Substitutions in an antibody Fv against a bacterial MIP18 family-like protein

The target is a bacterial MIP18 family-like domain-containing protein, or one domain of it: METTTLTEAELKEEIVKAIKRVYDPEIPVDVYELGLIYDLKIFPVNNVYVSMTLTSPSCPSAGTLPGEVEQRIREVEGVNDVSLELTFDPPYTTEMMSEEARLELGFM

The starting Fv, with heavy and light chains each numbered sequentially, is: VH: EVQLVQSGAEVKKPGESLKISCKGSGYFIRVLNVGWVRQMPGKGLEWMGMILPVIDWIRYSPSFQGQVTISADKSITTAYLQWSSLKASDTAMYYCARNRYDGHVELLGPWGQGTLVTVSS VL: DIVMTQTPLSSPVTLGQPASISCRSSQSLLDKNGDNTLSWLQQRPGQPPRLLIYKASNRYSGVPDRFSGSGAGTDFTLKISRVEAEDVGVYYCMQSKSLPLTFGGGTKVEIK

The predicted pose of the binder on its target:
Amino acid sequence: METTTLTEAELKEEIVKAIKRVYDPEIPVDVYELGLIYDLKIFPVNNVYVSMTLTSPSCPSAGTLPGEVEQRIREVEGVNDVSLELTFDPPYTTEMMSEEARLELGFM
Amino acid sequence: EVQLVQSGAEVKKPGESLKISCKGSGYFIRVLNVGWVRQMPGKGLEWMGMILPVIDWIRYSPSFQGQVTISADKSITTAYLQWSSLKASDTAMYYCARNRYDGHVELLGPWGQGTLVTVSS
Amino acid sequence: DIVMTQTPLSSPVTLGQPASISCRSSQSLLDKNGDNTLSWLQQRPGQPPRLLIYKASNRYSGVPDRFSGSGAGTDFTLKISRVEAEDVGVYYCMQSKSLPLTFGGGTKVEIK
């Protein structure tokens, strides 16, 4: 019985890469660099928990962006299950963007 | 589906100020990201700049930097384009267009109906 | 600024026949994700522009399938497989690789 298993750290890296493929439809920044991912945890047997927010709950993609994030994580080899929580606490602020994203948009 | 309705045509004299508007309406719209585009009579399209109000991101084409002001009022889903002192060369059609993204690829549409600005002595 | 060059300036076409419009950019329009940051717009006489194609080949919602886009990098083509009377207008390519956004000079499609 041979399974190719990633360490937890390696699996988390692959999950972050997958999340970075998901972009906000209103801002030209991926959801990870934008700071929309509040928490990312890997539990035994590679069950993944993700907590995320949106920049605006009234955005037309508000109903689709969490599903896209979940789908991308499920596509990562080694992931067993995904539980995604959408929260607006704390409310999103632009301070949550990564330094790289702020530089790219010219806020620095 | 989003609709953009622009303020009506303007006839102005050189040196006068002007603020034209672009109001978004449509099912469940609360945030309006807008690009502004100029089309001089008989000419092509020129990007003037854009605003993404949620993150206060405003960018101007170098050709228009310092010539116009782009702003928005989030409470009424309206964006504005403003001149402090019009010139005859500002005579043109001005379009707003909804600014969206698919990754880094900008989608510019739908478009407003245009605001004709005529500046003459 | 990325310069966009369109050819031809004018494309008179017999109704029902194909039309082809070329757009060339001064720099590659591939972004870091491998997407071509090229769009095509249509402006019918007396109307605002309308988005037809994005990412070089993706048809926007409501655009008839007779419109197709192709190309990559610096060379792009818009094709209309069978020109209809309603296709008369000016077509623009637009790049969104970098700000400022820039447009080609336009190609006028008209019925001969």

Every structure and every statement about binding here comes from prediction, not measurement.

Consider heavy V54Q + Y101L. Heavy V54 grazes target T55 and T94, while heavy Y101 lies against target E26, I27 and P28 and shares a backbone hydrogen bond with target P25. Relative to the start, predicted affinity is lowered. No reliable complex emerges, so the cause is uncertain, though losing the broad aromatic ring may contribute. The start remains the working design, which changes only when a variant improves on it.

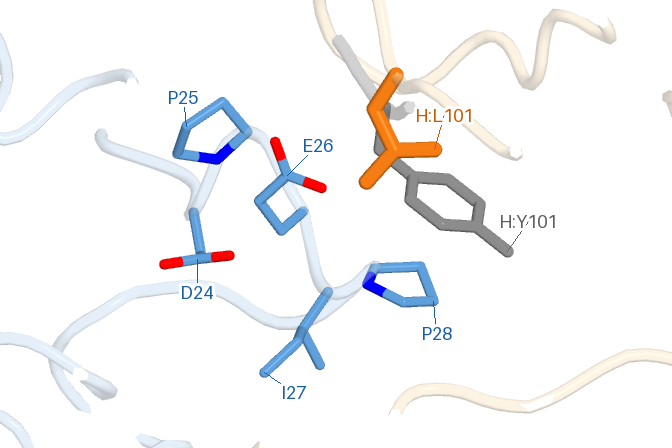
Heavy Y101L beside target D24 to P28, with the old side chain gray, the new one orange and target residues blue. In every panel, a dashed line is a polar contact in that particular model; a bond that most other predictions lack is treated as absent in the text.

With heavy V31Y + G103P, two lightly engaged residues change: heavy V31 brushes target S56 and S58, and heavy G103 brushes target Y23 and P28. Affinity is predicted to decrease. The model cannot place this design with confidence; tyrosine may crowd the interface, or proline may distort CDR-H3.

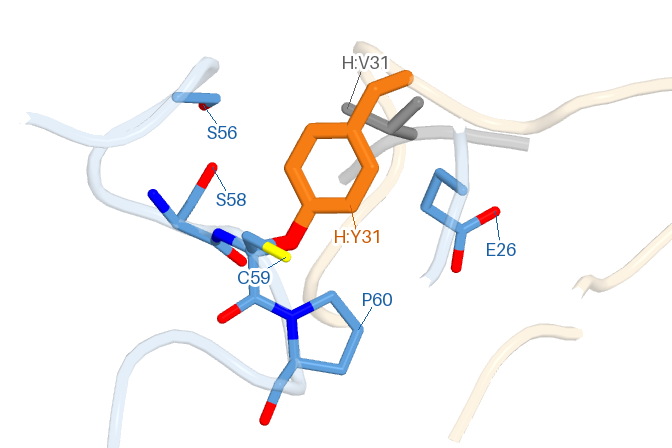
Heavy V31Y beside target E26, S56, S58, C59 and P60.

Heavy R30D reverses the charge of a CDR-H1 residue resting on target S58. Set against the working design, its predicted binding is superior. The aspartate only skims target S56 and S58, while heavy H104 gains a hydrogen bond to the backbone of target P28. Removing the long arginine may let the antibody settle differently. The substitution is kept.

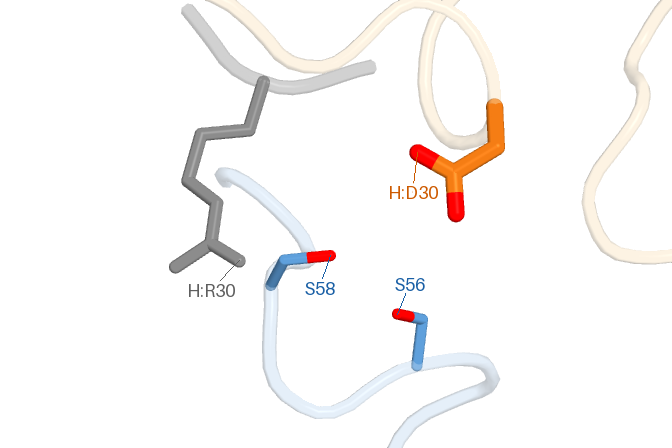
Heavy R30D near target S56 and S58, with the old binder overlaid on the new pose.

Consider heavy R59F + light N33L. Heavy R59 hydrogen-bonds to the backbone of target L105 and G106, and light N33 to target Y23. Predicted affinity is lowered. Light L33 leans on target Y23, but heavy F59 finds no lasting partner. Heavy W57 leaves target P28, which heavy H104 now presses against while losing its bond to target Y23. Phenylalanine's inability to donate hydrogen bonds is one possible cause.

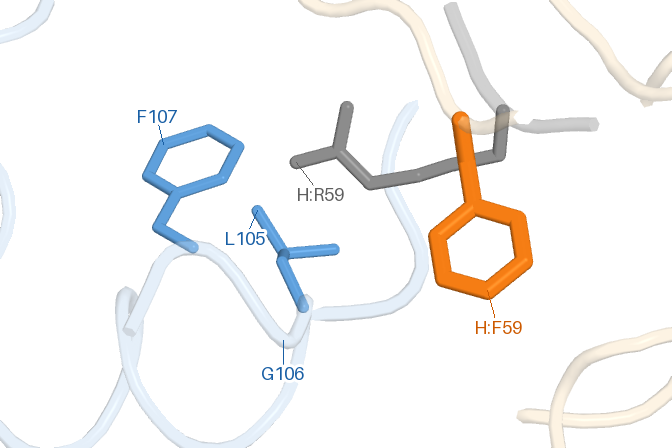
Heavy R59F beside target L105, G106 and F107.

With heavy R100P, at a CDR-H3 position in faint contact with target P25 and E26, affinity is expected to decrease sharply. No dependable pose results. Proline restricts the backbone and may disturb the loop that presents heavy R98 and Y101 to the target.

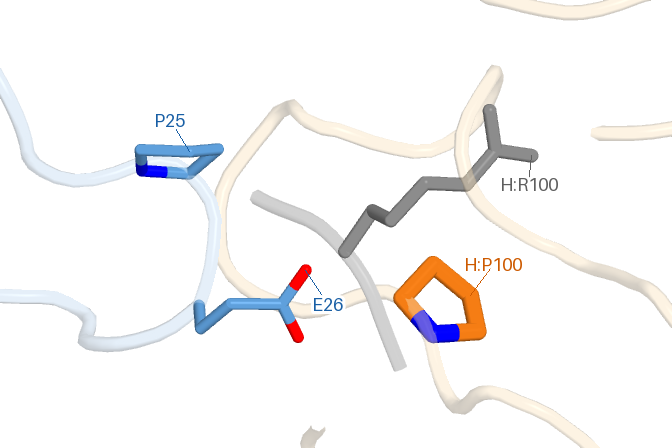
Heavy R100P beside target P25 and E26.

Heavy W57L replaces a CDR-H2 ring that covers target P28, L105 and F107 and hydrogen-bonds to the target L105 backbone. Its modelled binding is indistinguishable from that of the working design. Leucine retains only target F107, and heavy L52 loses target I27, suggesting that the lost contacts bring little net benefit. Tryptophan stays in the working design.

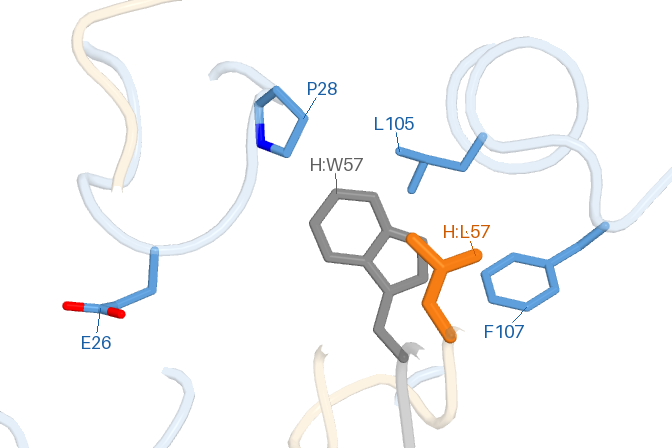
Heavy W57L beside target E26, P28, L105 and F107.

Consider light N33L alone, which removes the CDR-L1 hydrogen bond to target Y23. Predicted affinity is raised. Leucine rests against that tyrosine, whose ring apparently suits a nonpolar neighbor. The substitution is kept, and it points to heavy R59F as the harmful member of the earlier pair.

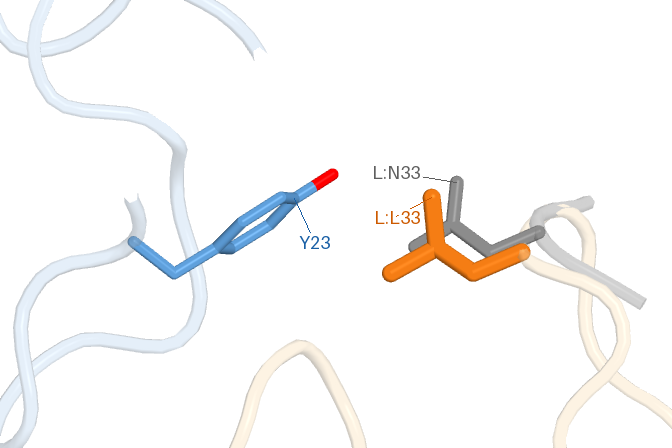
Light N33L beside target Y23.

With heavy F28G + E106A, in CDR-H1 and CDR-H3, neither original residue contacts the target consistently. Affinity is predicted to increase. The replacements make no steady contact either, and packing is lost between heavy N33 and target E26 and between heavy Y101 and target P25. The contacts do not explain the gain, and neither substitution can be credited alone. Both are carried forward.

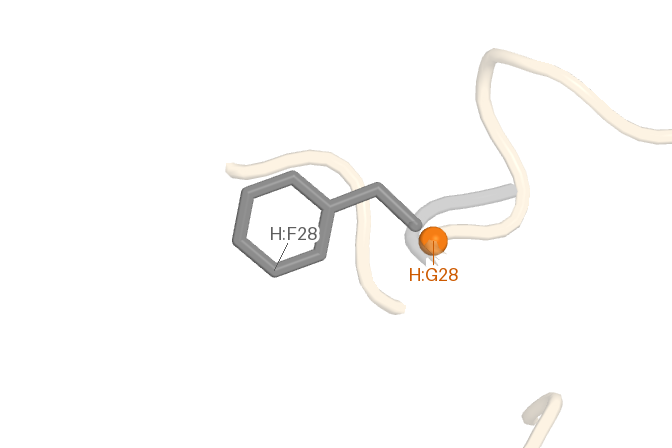
Heavy F28G, with no target residue near enough to draw.

Heavy W57L + H104L replaces two rings. Heavy W57 here touches target I27, P28, L105 and F107; heavy H104 lies against target Y23 and hydrogen-bonds to it and to the target P28 backbone. Predicted binding is superior to that of the working design. Heavy L57 keeps target F107, and heavy L104 nestles against target Y23 and P28. Heavy N33 and R100 gain contacts with target E26, and heavy V54 with target I27, while CDR-H1 loses some around target S58 to P60. Since heavy W57L was neutral before, nonpolar packing by heavy L104 may be responsible, but it is not tested alone and the background has changed. Both are kept.

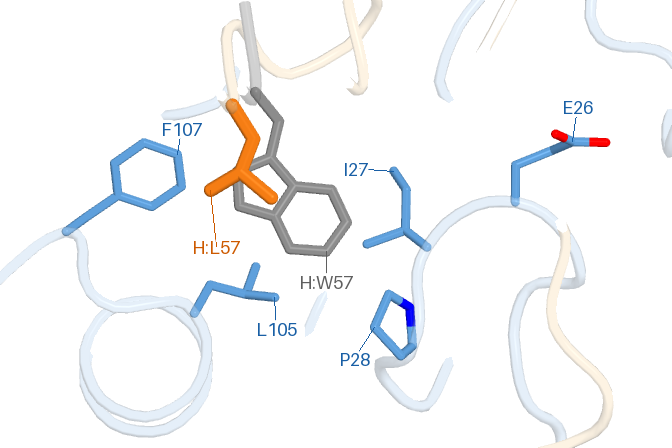
Heavy W57L beside target E26, I27, P28, L105 and F107.

Consider light T37A, at a CDR-L1 position with no persistent target contact. Predicted affinity is neither raised nor lowered. Alanine is equally uninvolved, and the substitution is set aside.

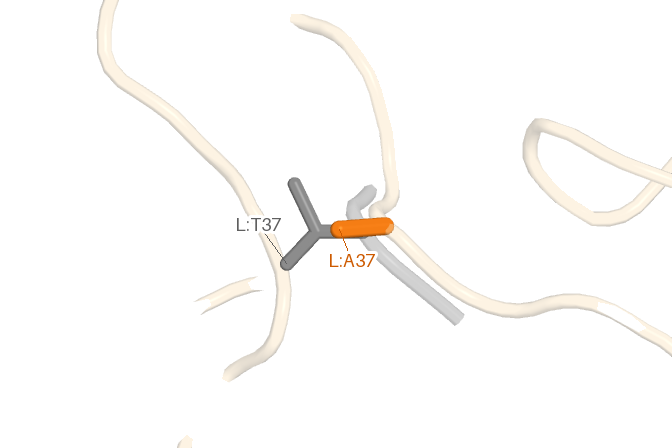
Light T37A, with no target residue within drawing range.

With heavy D30S, which changes a residue now lying against target S58, predicted affinity stays put. Serine preserves that contact and adds a hydrogen bond to the same residue's backbone, perhaps merely replacing a bond to water. Aspartate remains.

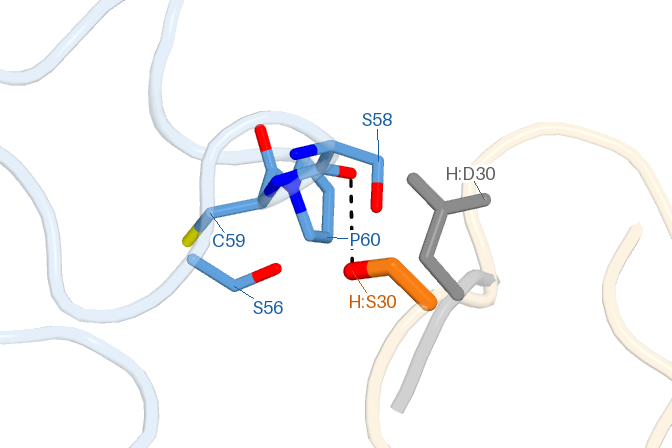
Heavy D30S beside target S56, S58, C59 and P60.

Heavy G103D + light K32L alters the glycine bordering target Y23 and P28 and a lysine that forms a salt bridge with target E104. Its computed binding is far inferior, and no trustworthy pose is obtained. Leucine cannot preserve the salt bridge, and aspartate may force a charge into a tight space; either could be costly.

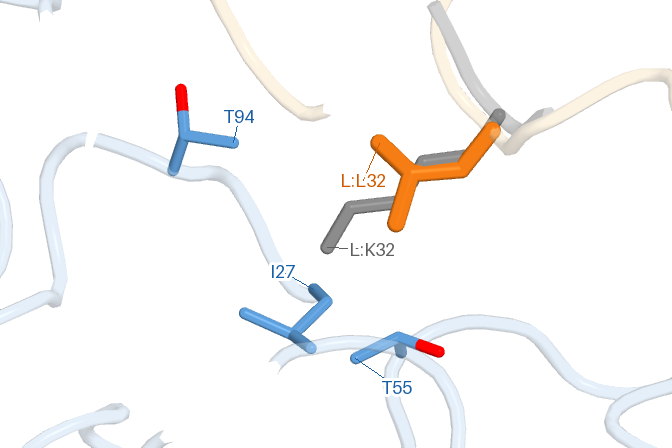
Light K32L with target I27, T55 and T94, the old binder overlaid on the new pose.

Consider heavy G28D, where the glycine just reaches target P60. Predicted affinity is essentially unchanged. Aspartate makes the same marginal contact, suggesting a peripheral site with room for a charge. Glycine stays.

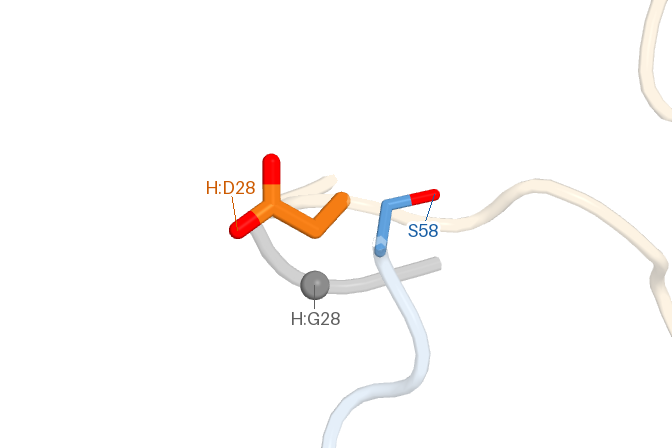
Heavy G28D near target S58, with the old binder overlaid on the new pose.

With heavy G103V, only the glycine skirting target Y23 and P28 changes. Affinity is predicted to decrease greatly. Valine presses on target Y23 and CDR-H1 regains contacts around target S58 to P60, but heavy N33 loses a hydrogen bond to target E26, heavy R100 its packing there, and heavy V54 its packing against target I27. Together with the proline and aspartate designs, this suggests that the loop needs glycine's small size or backbone freedom.

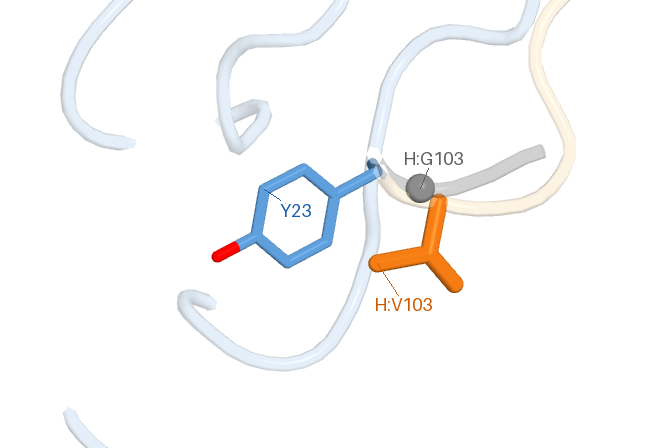
Heavy G103V beside target Y23.

Heavy I55T puts a smaller, polar residue where CDR-H2 meets target I27 and T94. Its predicted binding is comparable to that of the working design. Threonine keeps only target I27. Heavy L57 and R59 pick up target M108, while their packing against target F107 and G106 is lost, as is that of heavy Y101 against target I27. These shifts may cancel, and isoleucine is retained.

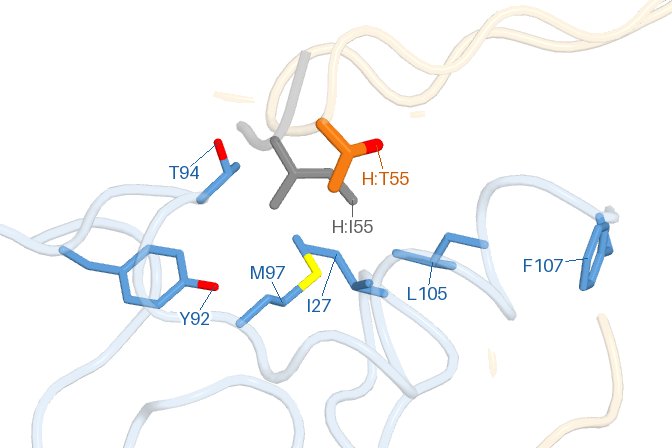
Heavy I55T among target I27, Y92, T94, M97, L105 and F107.

Consider heavy Y101H, which changes the ring spanning target E26, I27 and P28. Predicted affinity is lowered. Histidine preserves the backbone bond to target P25 and adds a bond to the target E26 backbone, but its packing is limited to target P28, and heavy R100 no longer lies against target E26. Tyrosine's broader surface seems worth more than the added bond, consistent with the earlier leucine design.

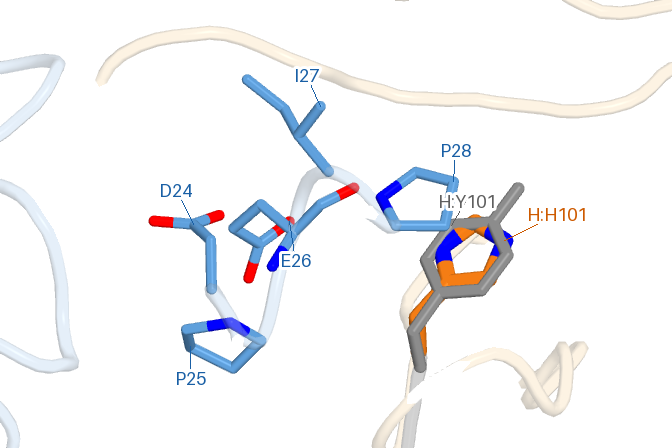
Heavy Y101H beside target D24 to P28.

With heavy N33H, replacing a residue that hydrogen-bonds to both the backbone and side chain of target E26, affinity is expected to hold steady. Histidine keeps the backbone bond and trades the other for packing, apparently an even exchange. Asparagine remains.

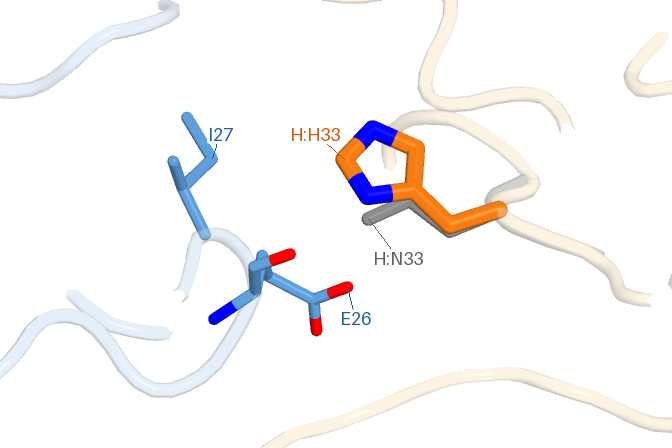
Heavy N33H beside target E26 and I27.

The best design overall carries heavy F28G + R30D + W57L + H104L + E106A and light N33L. Its interface is modelled confidently, and it is predicted to bind far better than the start: VH: EVQLVQSGAEVKKPGESLKISCKGSGYGIDVLNVGWVRQMPGKGLEWMGMILPVIDLIRYSPSFQGQVTISADKSITTAYLQWSSLKASDTAMYYCARNRYDGLVALLGPWGQGTLVTVSS VL: DIVMTQTPLSSPVTLGQPASISCRSSQSLLDKLGDNTLSWLQQRPGQPPRLLIYKASNRYSGVPDRFSGSGAGTDFTLKISRVEAEDVGVYYCMQSKSLPLTFGGGTKVEIK

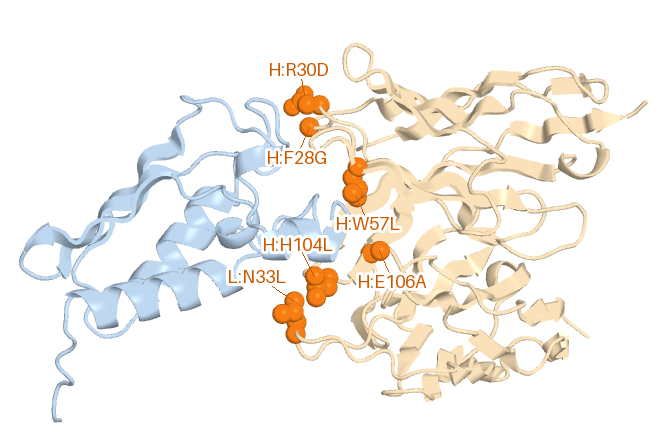
The final complex, with the target pale blue, the binder pale orange and side chains that differ from the start as orange spheres.

The predictions favor a binder built around the target loop from Y23 to P28. Target E26 takes salt bridges from heavy R98 and R100 and hydrogen bonds from heavy N33, where histidine also serves. The surrounding surface favors a broad aromatic ring at heavy 101 and nonpolar side chains beside target Y23: leucine at light 33 and probably at heavy 104. Heavy V54 and I55 cover target I27, though threonine is tolerated at heavy 55.

Along target E104 to F107, the favored arrangement has a positive charge at light 32, an arginine donating hydrogen bonds at heavy 59, and leucine or tryptophan at heavy 57. Near target S58, a short polar residue at heavy 30 is preferred to arginine. The predictions argue against proline at heavy 100, a smaller side chain at heavy 101, phenylalanine at heavy 59 and replacing the glycine at heavy 103.